Researcher: One arginine on the target, an HTH arsR-type domain-containing protein, meets both a greasy and a charged side chain of our 75-residue minibinder.

The target sequence is: MWPMSFEIPDREEIDLSLVLHALSDPQRRGIVAELALSEEPRPCGSFAPEITKSTRTHHFRVLREAGLVEQWKEGTSKMSRLRRDDIDARFPGLLDSVLAAPVVI

The starting binder is: SDLERFRSLLRFFLRFMDHHREQMQAIEAAAGGRPLSPEQRAEADRHERSFRRRAELYEQALEETYERIMRALAQ

Here is the predicted structure of the unmutated complex.
């Protein structure tokens, strides 16, 4: 029995509805876009500095629980990386569609 | 194609979510930082129910479109 495996879902457990809800917020889409441009993991404090630390922590928790982001500690810093390979394997084309710039109607 | 349909639905879904967020912010601004009156709360609740229903339809349509894409790729 391992309820702890739900903190970050395995590739096959990534749920489309959770991903869509996580990406429904423009600040979270901005964080994902920034992560998609990074070739190296980045400290969480380097993202969206205009929002409060508590709001940023909440956004990363939502992204992590949806399976979009993984996090770990290096020293005193919490590092973040986009789970690009997992999302692309589970939902081909989804991230590219989200990152293809804002919709203009 | 199903992929193009998925991308179009996703863009409309995200825009729909952004629009709702803006509408709720406008309601809060009209209250001027005060708690909503009973009438304002009732109006907000109606908007939330309508929004939730449409959001569920978008999510269902996206999920169905994606399932078709994955079935086609498996063939």
């Amino acid at each position: 029995m391992w309820p702890m495996s739900f903190e970050i879902p395995d590739r096959e457990e990534i749920d489309l509805s959770l991903v869509l809800h996580a990406l429904s917020d423009p600040q979270r889409r901005g964080i994902v876009a920034e992560l998609a441009l990074s070739e190296e993991p980045r400290p969480c404090g380097s993202f969206a500095p205009e929002i409060t630390k508590s709001t940023r922590t909440h956004h990363f928790r939502v992204l992590r629980e949806a399976g979009l982001v993984e996090q770990w500690k290096e020293g005193t810093s919490k590092m973040s990386r986009l789970r690009r390979d997992d999302i692309d394997a589970r939902f081909p084309g989804l991230l590219d569609s989200v990152l293809a710039a804002p919709v203009v109607i | 194609s199903d992929l193009e349909r998925f991308r179009s639905l996703l863009r409309f879904f995200l825009r729909f979510m952004d629009h709702h967020r803006e509408q709720m912010q406008a309601i809060e601004a009209a209250a001027g930082g005060r708690p909503l009156s009973p009438e304002q709360r009732a109006e907000a609740d109606r908007h939330e129910r309508s929004f939730r229903r449409r959001a569920e339809l978008y999510e269902q349509a996206l999920e169905e479109t994606y399932e078709r894409i994955m079935r086609a790729l498996a063939q």

Modeller: That is target R29, which touches binder L14 and forms a salt bridge with binder D18. The binder's first helix also reaches target L20, S24 and D25, while its second meets target L16, L20, F91 and P92. All structures and binding effects here are computed, not measured. Each design is compared with the parent, the best binder so far.

Researcher: What does F to L at position 13, in the binder's first helix, do?

Modeller: Predicted binding is weaker. F13 rests against target L20, but the leucine design cannot be placed reliably, so its contacts offer no explanation.

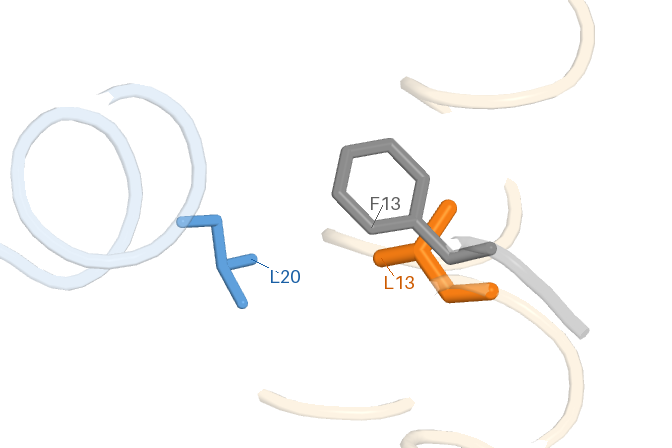
F to L at position 13 near target L20, with the old side chain gray, the new one orange and the target blue. Here and below, any dashes link polar atoms that lie close in one sampled model; the text counts only contacts that most of the models share.

Researcher: And F to Y at position 6 with D to L at position 18, in the same helix?

Modeller: The pair is predicted to diminish binding greatly. In the parent, F6 touches target L94 and D18 pairs with target R29. The substitutions add a hydroxyl at a greasy contact and remove a charge, but no trustworthy arrangement emerges, and neither can be singled out.

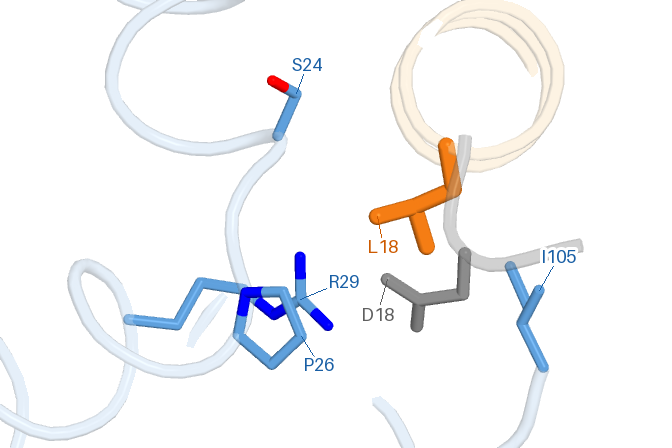
D to L at position 18, with target S24, P26, R29 and I105.

Researcher: What about L to F at position 14, with E to L at position 59 in the second helix?

Modeller: Together they are predicted to boost binding, and this becomes the parent. L14 touches only target R29, whereas F14 also reaches L23, S24 and V98. E59 merely grazes the target, while L59 settles against its L20. Both plausibly improve nonpolar packing, though their shares are unknown.

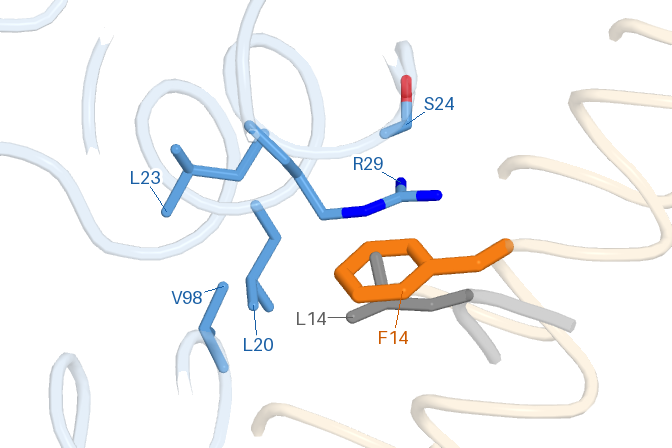
L to F at position 14, with target L20, L23, S24, R29 and V98.

Researcher: How about F to K at position 14 with D to N at position 18?

Modeller: That scores far below the parent. Its placement is uncertain, so I can only infer that lysine suits the ring's site poorly, between greasy target residues and positive R29. D18 only skims the target in this parent, but losing its charge may contribute.

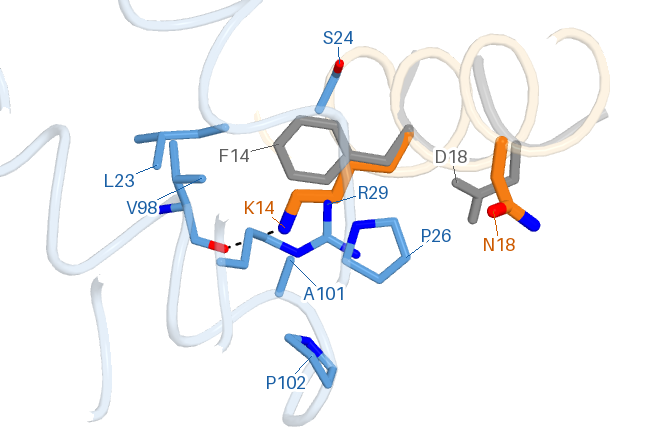
F to K at position 14 and D to N at position 18, with target L23, S24, P26, R29 and V98.

Researcher: Take F to M at position 13 with M to N at position 17.

Modeller: Predicted binding is much weaker. F13 touches target L20 and S24, while M13 keeps only S24. N17 swaps methionine's packing against target S24 for a hydrogen bond to its backbone, and binder F6 and R7 lose target S97. The new bond apparently fails to offset the losses.

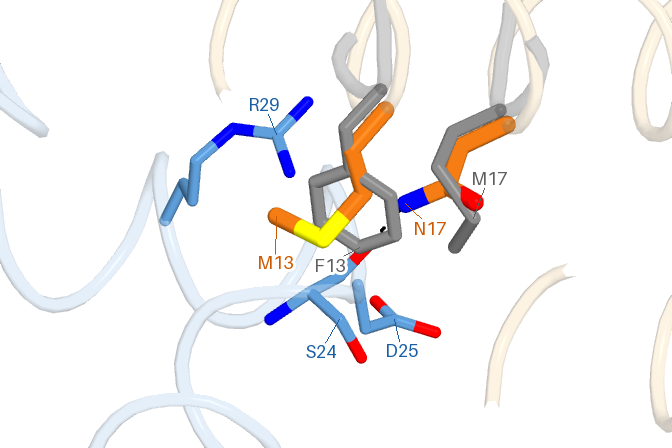
M to N at position 17 and F to M at position 13, with the old binder overlaid on the new pose beside target S24, D25 and R29.

Researcher: And M to G at position 17 alone?

Modeller: It scores above the parent and is carried forward. Methionine leans on target S24, whereas glycine hardly reaches it. The binder shifts, bringing its R21 against target Q27 and its F51 against target S24, although its F6 and R7 leave target S97. Removing the side chain may let the helix seat better.

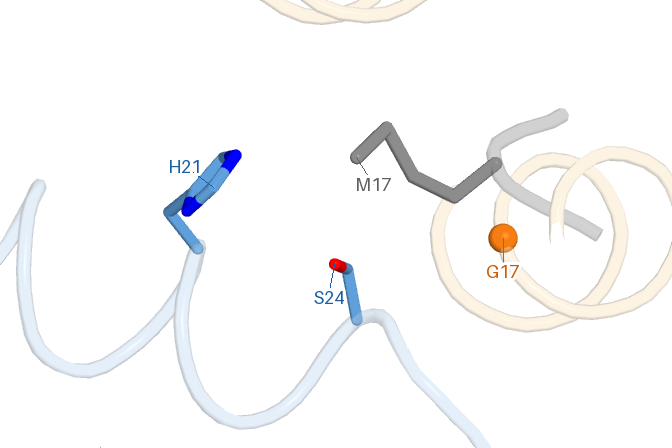
M to G at position 17, with target H21 and S24.

Researcher: What follows from F to M at position 14 with L to F at position 59?

Modeller: They are predicted to diminish binding sharply. M14 keeps target R29 and V98 and adds A101, but loses L23 and S24. F59 keeps target L20 and adds H21. I suspect the missing ring at 14, though this design doesn't isolate it.

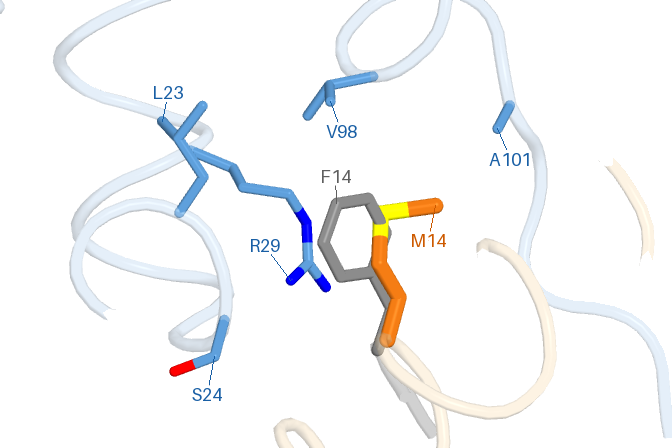
F to M at position 14, with target L23, S24, R29, V98 and A101.

Researcher: What about Y to F at position 66, in the second helix?

Modeller: Predicted binding is essentially unchanged, so tyrosine stays. Both rings touch target L16 and F91. Phenylalanine loses the hydrogen bond to the backbone of target P92 but reaches L94, and binder F6 and R7 regain target S97. The hydroxyl seems dispensable.

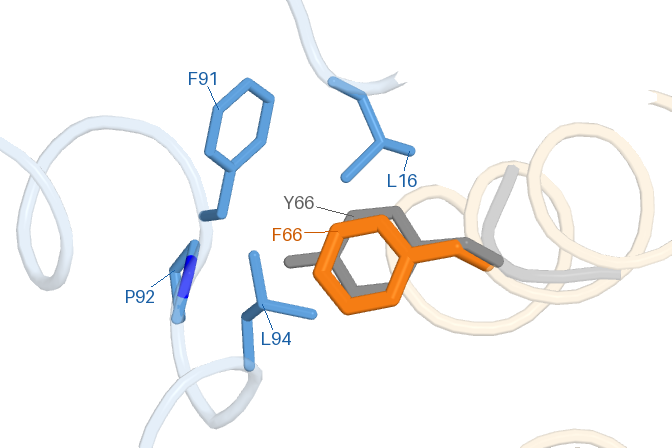
Y to F at position 66, with target L16, F91, P92 and L94.

Researcher: And G to V at position 17?

Modeller: It scores far below the parent. Valine presses against target S24, which glycine only brushes, while binder F13, F14 and R21 lose target L20, L23 and Q27, respectively. A branched side chain probably props the helix away.

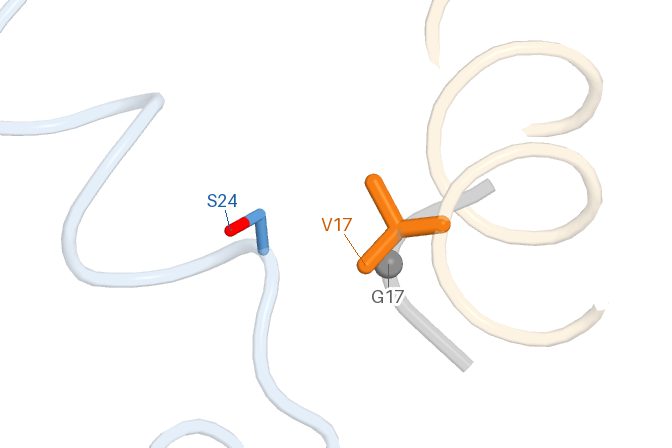
G to V at position 17, beside target S24.

Researcher: How does D to V at position 18 fare with Y to Q at position 66?

Modeller: Predicted binding is far weaker. V18 still touches target P26 but cannot make aspartate's salt bridge to R29. Q66 keeps target L16 and the backbone bond to P92, yet loses F91. Either loss could matter.

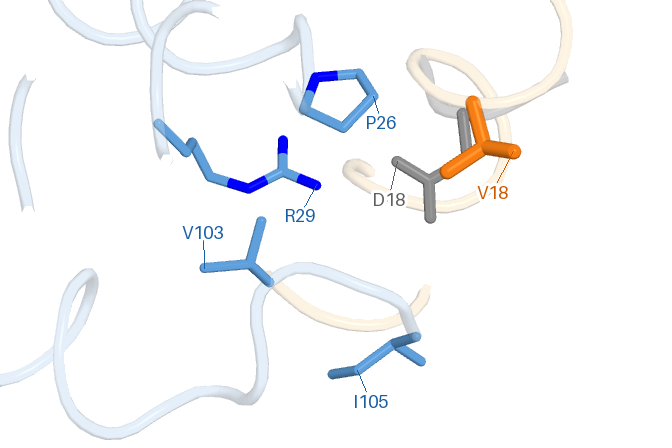
D to V at position 18, with target P26, R29, V103 and I105.

Researcher: What about L to F at position 59 with M to F at position 70, both in the second helix?

Modeller: This is predicted to diminish binding greatly. F59 adds target H21 to L20, and F70 adds target G93 to P92. However, binder F51 leaves target S24, and binder E63 loses its backbone bond to target S17. The combined bulk may disturb how this helix lies.

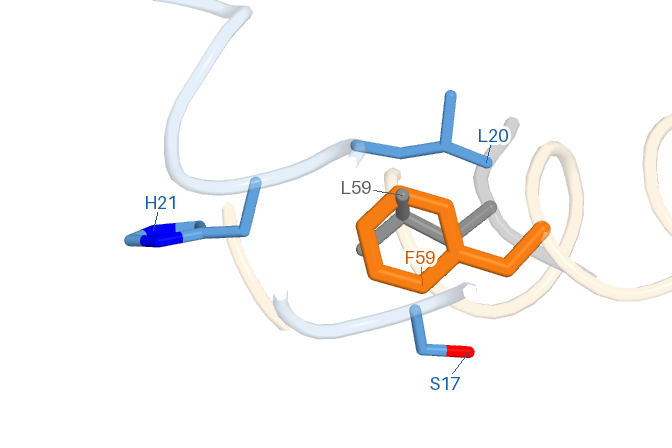
L to F at position 59, with target S17, L20 and H21.

Researcher: And F to Q at position 13?

Modeller: It scores far below the parent. Phenylalanine covers target L20 and S24, whereas glutamine scarcely reaches S24, and binder F14 loses target L23. A polar amide seems a poor partner for this leucine surface.

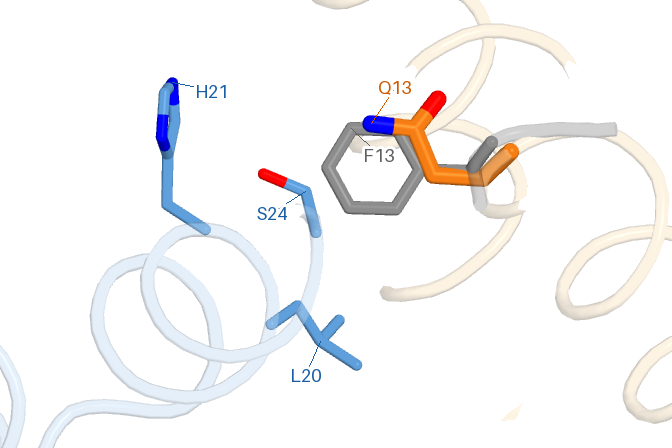
F to Q at position 13, with target L20, H21 and S24.

Researcher: Take R to Y at position 11 with D to F at position 18, in the first helix.

Modeller: The design scores about level with the parent, which stays. R11 has no consistent partner, while Y11 meets target V103. F18 keeps target P26 without the bridge to R29. New packing may compensate, so that bridge isn't always required.

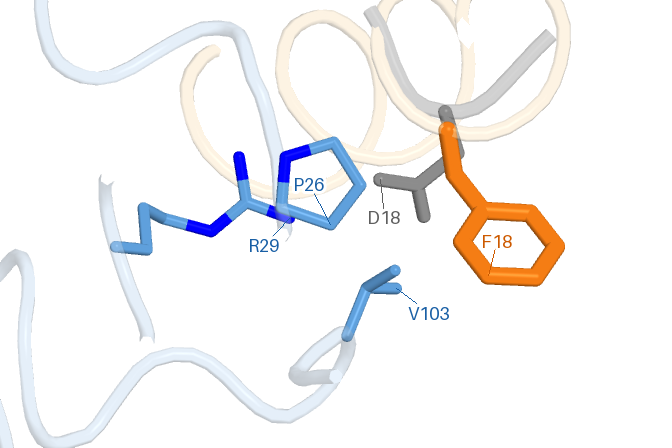
D to F at position 18, with target P26, R29 and V103.

Researcher: What about F to L at position 13 with F to L at position 16?

Modeller: Predicted binding is stronger, and both substitutions enter the parent. L13 touches target L20 and S24 just as F13 does, and neither residue at binder position 16 has a lasting target contact. Binder L59 gains target H21, but other contacts disappear, so the gain has no clear explanation. L13 alone scores below the starting binder, which suggests that its effect depends on position 16 or the intervening substitutions.

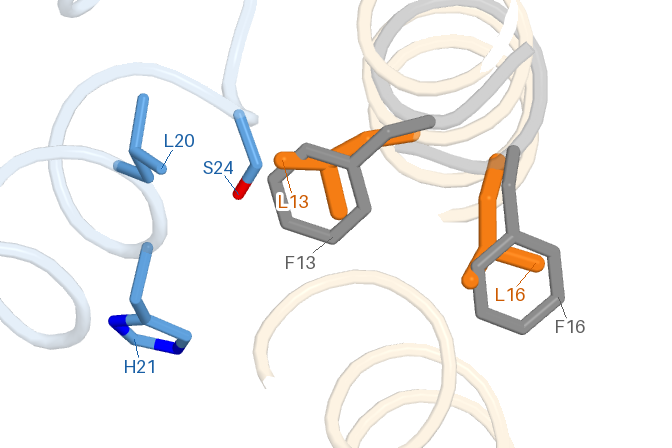
F to L at positions 13 and 16, with target L20, H21 and S24.

Researcher: And L to F at position 59 by itself?

Modeller: Predicted binding is about the same, and leucine stays. Both side chains touch target L20 and H21. This hints that the substitutions at 14 and 70 drive the earlier losses involving F59, although the parent differs.

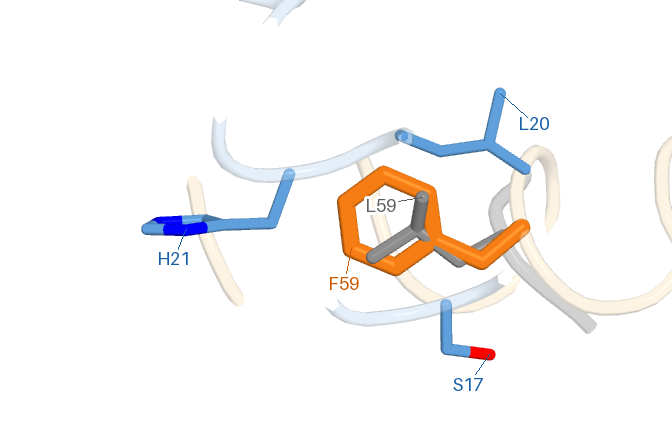
L to F at position 59, beside target S17, L20 and H21.

Researcher: What does L to R at position 13 do?

Modeller: It is predicted to diminish binding severely. Arginine hydrogen-bonds to target S24 but gives up leucine's packing against L20 and S24. Binder D18 and R21 also lose their salt bridges to target R29 and D25. A long, charged side chain here seems to unsettle its neighbours.

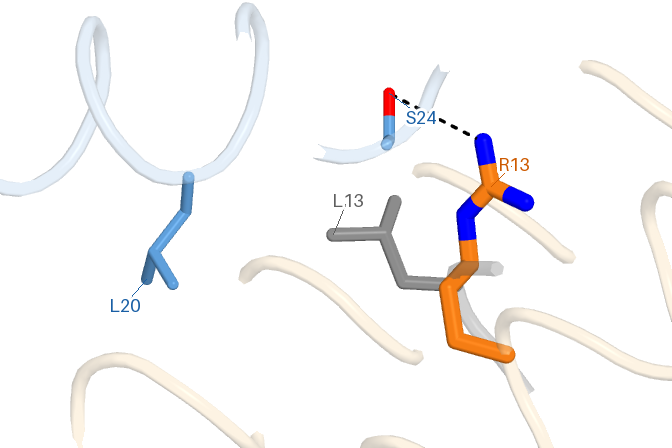
L to R at position 13, with target L20 and S24.

Researcher: How about E to Q at position 28, farther along the first helix?

Modeller: It scores about the same, so the parent stands. E28 hydrogen-bonds to target T55, while Q28 finds no regular partner. That bond appears to contribute little.

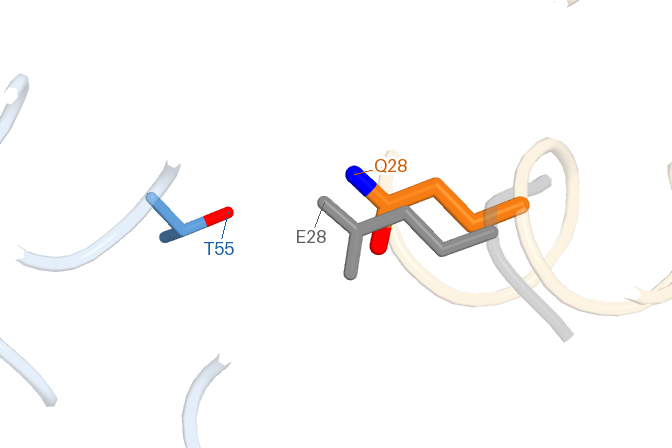
E to Q at position 28, beside target T55.

Researcher: And F to D at position 14?

Modeller: Predicted binding is much weaker. The ring's contacts with target S24, R29, V98 and A101 give way to a salt bridge with R29. The binder shifts, its L13 leaves target L20, and its D18 loses its own bridge to that arginine. A charge pair apparently cannot replace broad packing here.

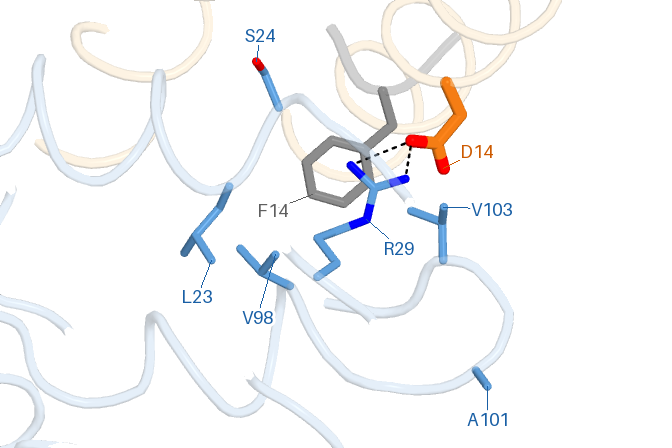
F to D at position 14, with target L23, S24, R29, V98, A101 and V103.

Researcher: Which design comes out best overall?

Modeller: The one carrying L13, F14, L16, G17 and L59. It scores far above the start, with a confidently predicted interface.

Its sequence is: SDLERFRSLLRFLFRLGDHHREQMQAIEAAAGGRPLSPEQRAEADRHERSFRRRAELYLQALEETYERIMRALAQ

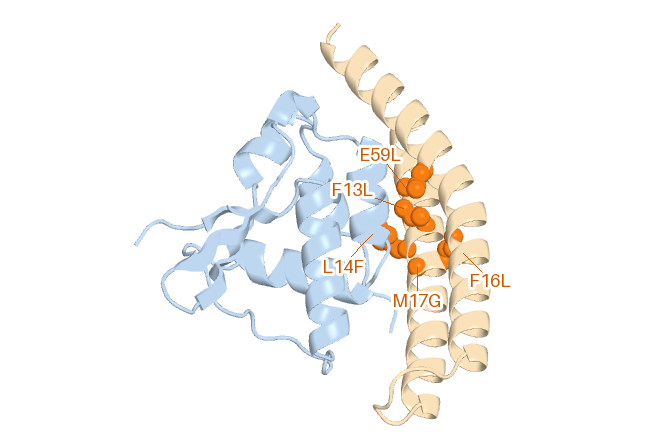
The whole final complex, with the target pale blue, the binder pale orange and side chains that differ from the start as orange spheres.

Researcher: So what does this target want from a binder?

Modeller: The predictions favor a nonpolar core, with an aromatic ring at binder position 14 against target S24, R29, V98 and A101, and greasy side chains at 13 and 59 over target L20. Leucine or phenylalanine can serve at those two, depending on the surrounding sequence. At binder position 17, facing target S24, they favor glycine.

Around that core, binder D18 and R21 pair with target R29 and D25, although D18 is replaceable in one combination and R21 is never varied. Either tyrosine or phenylalanine at binder position 66 covers target L16 and F91. The predictions argue against polar or charged side chains at 13 and 14, valine at 17, and phenylalanines at 59 and 70 together. They favor keeping the core's packing over trading it for a new hydrogen bond or salt bridge.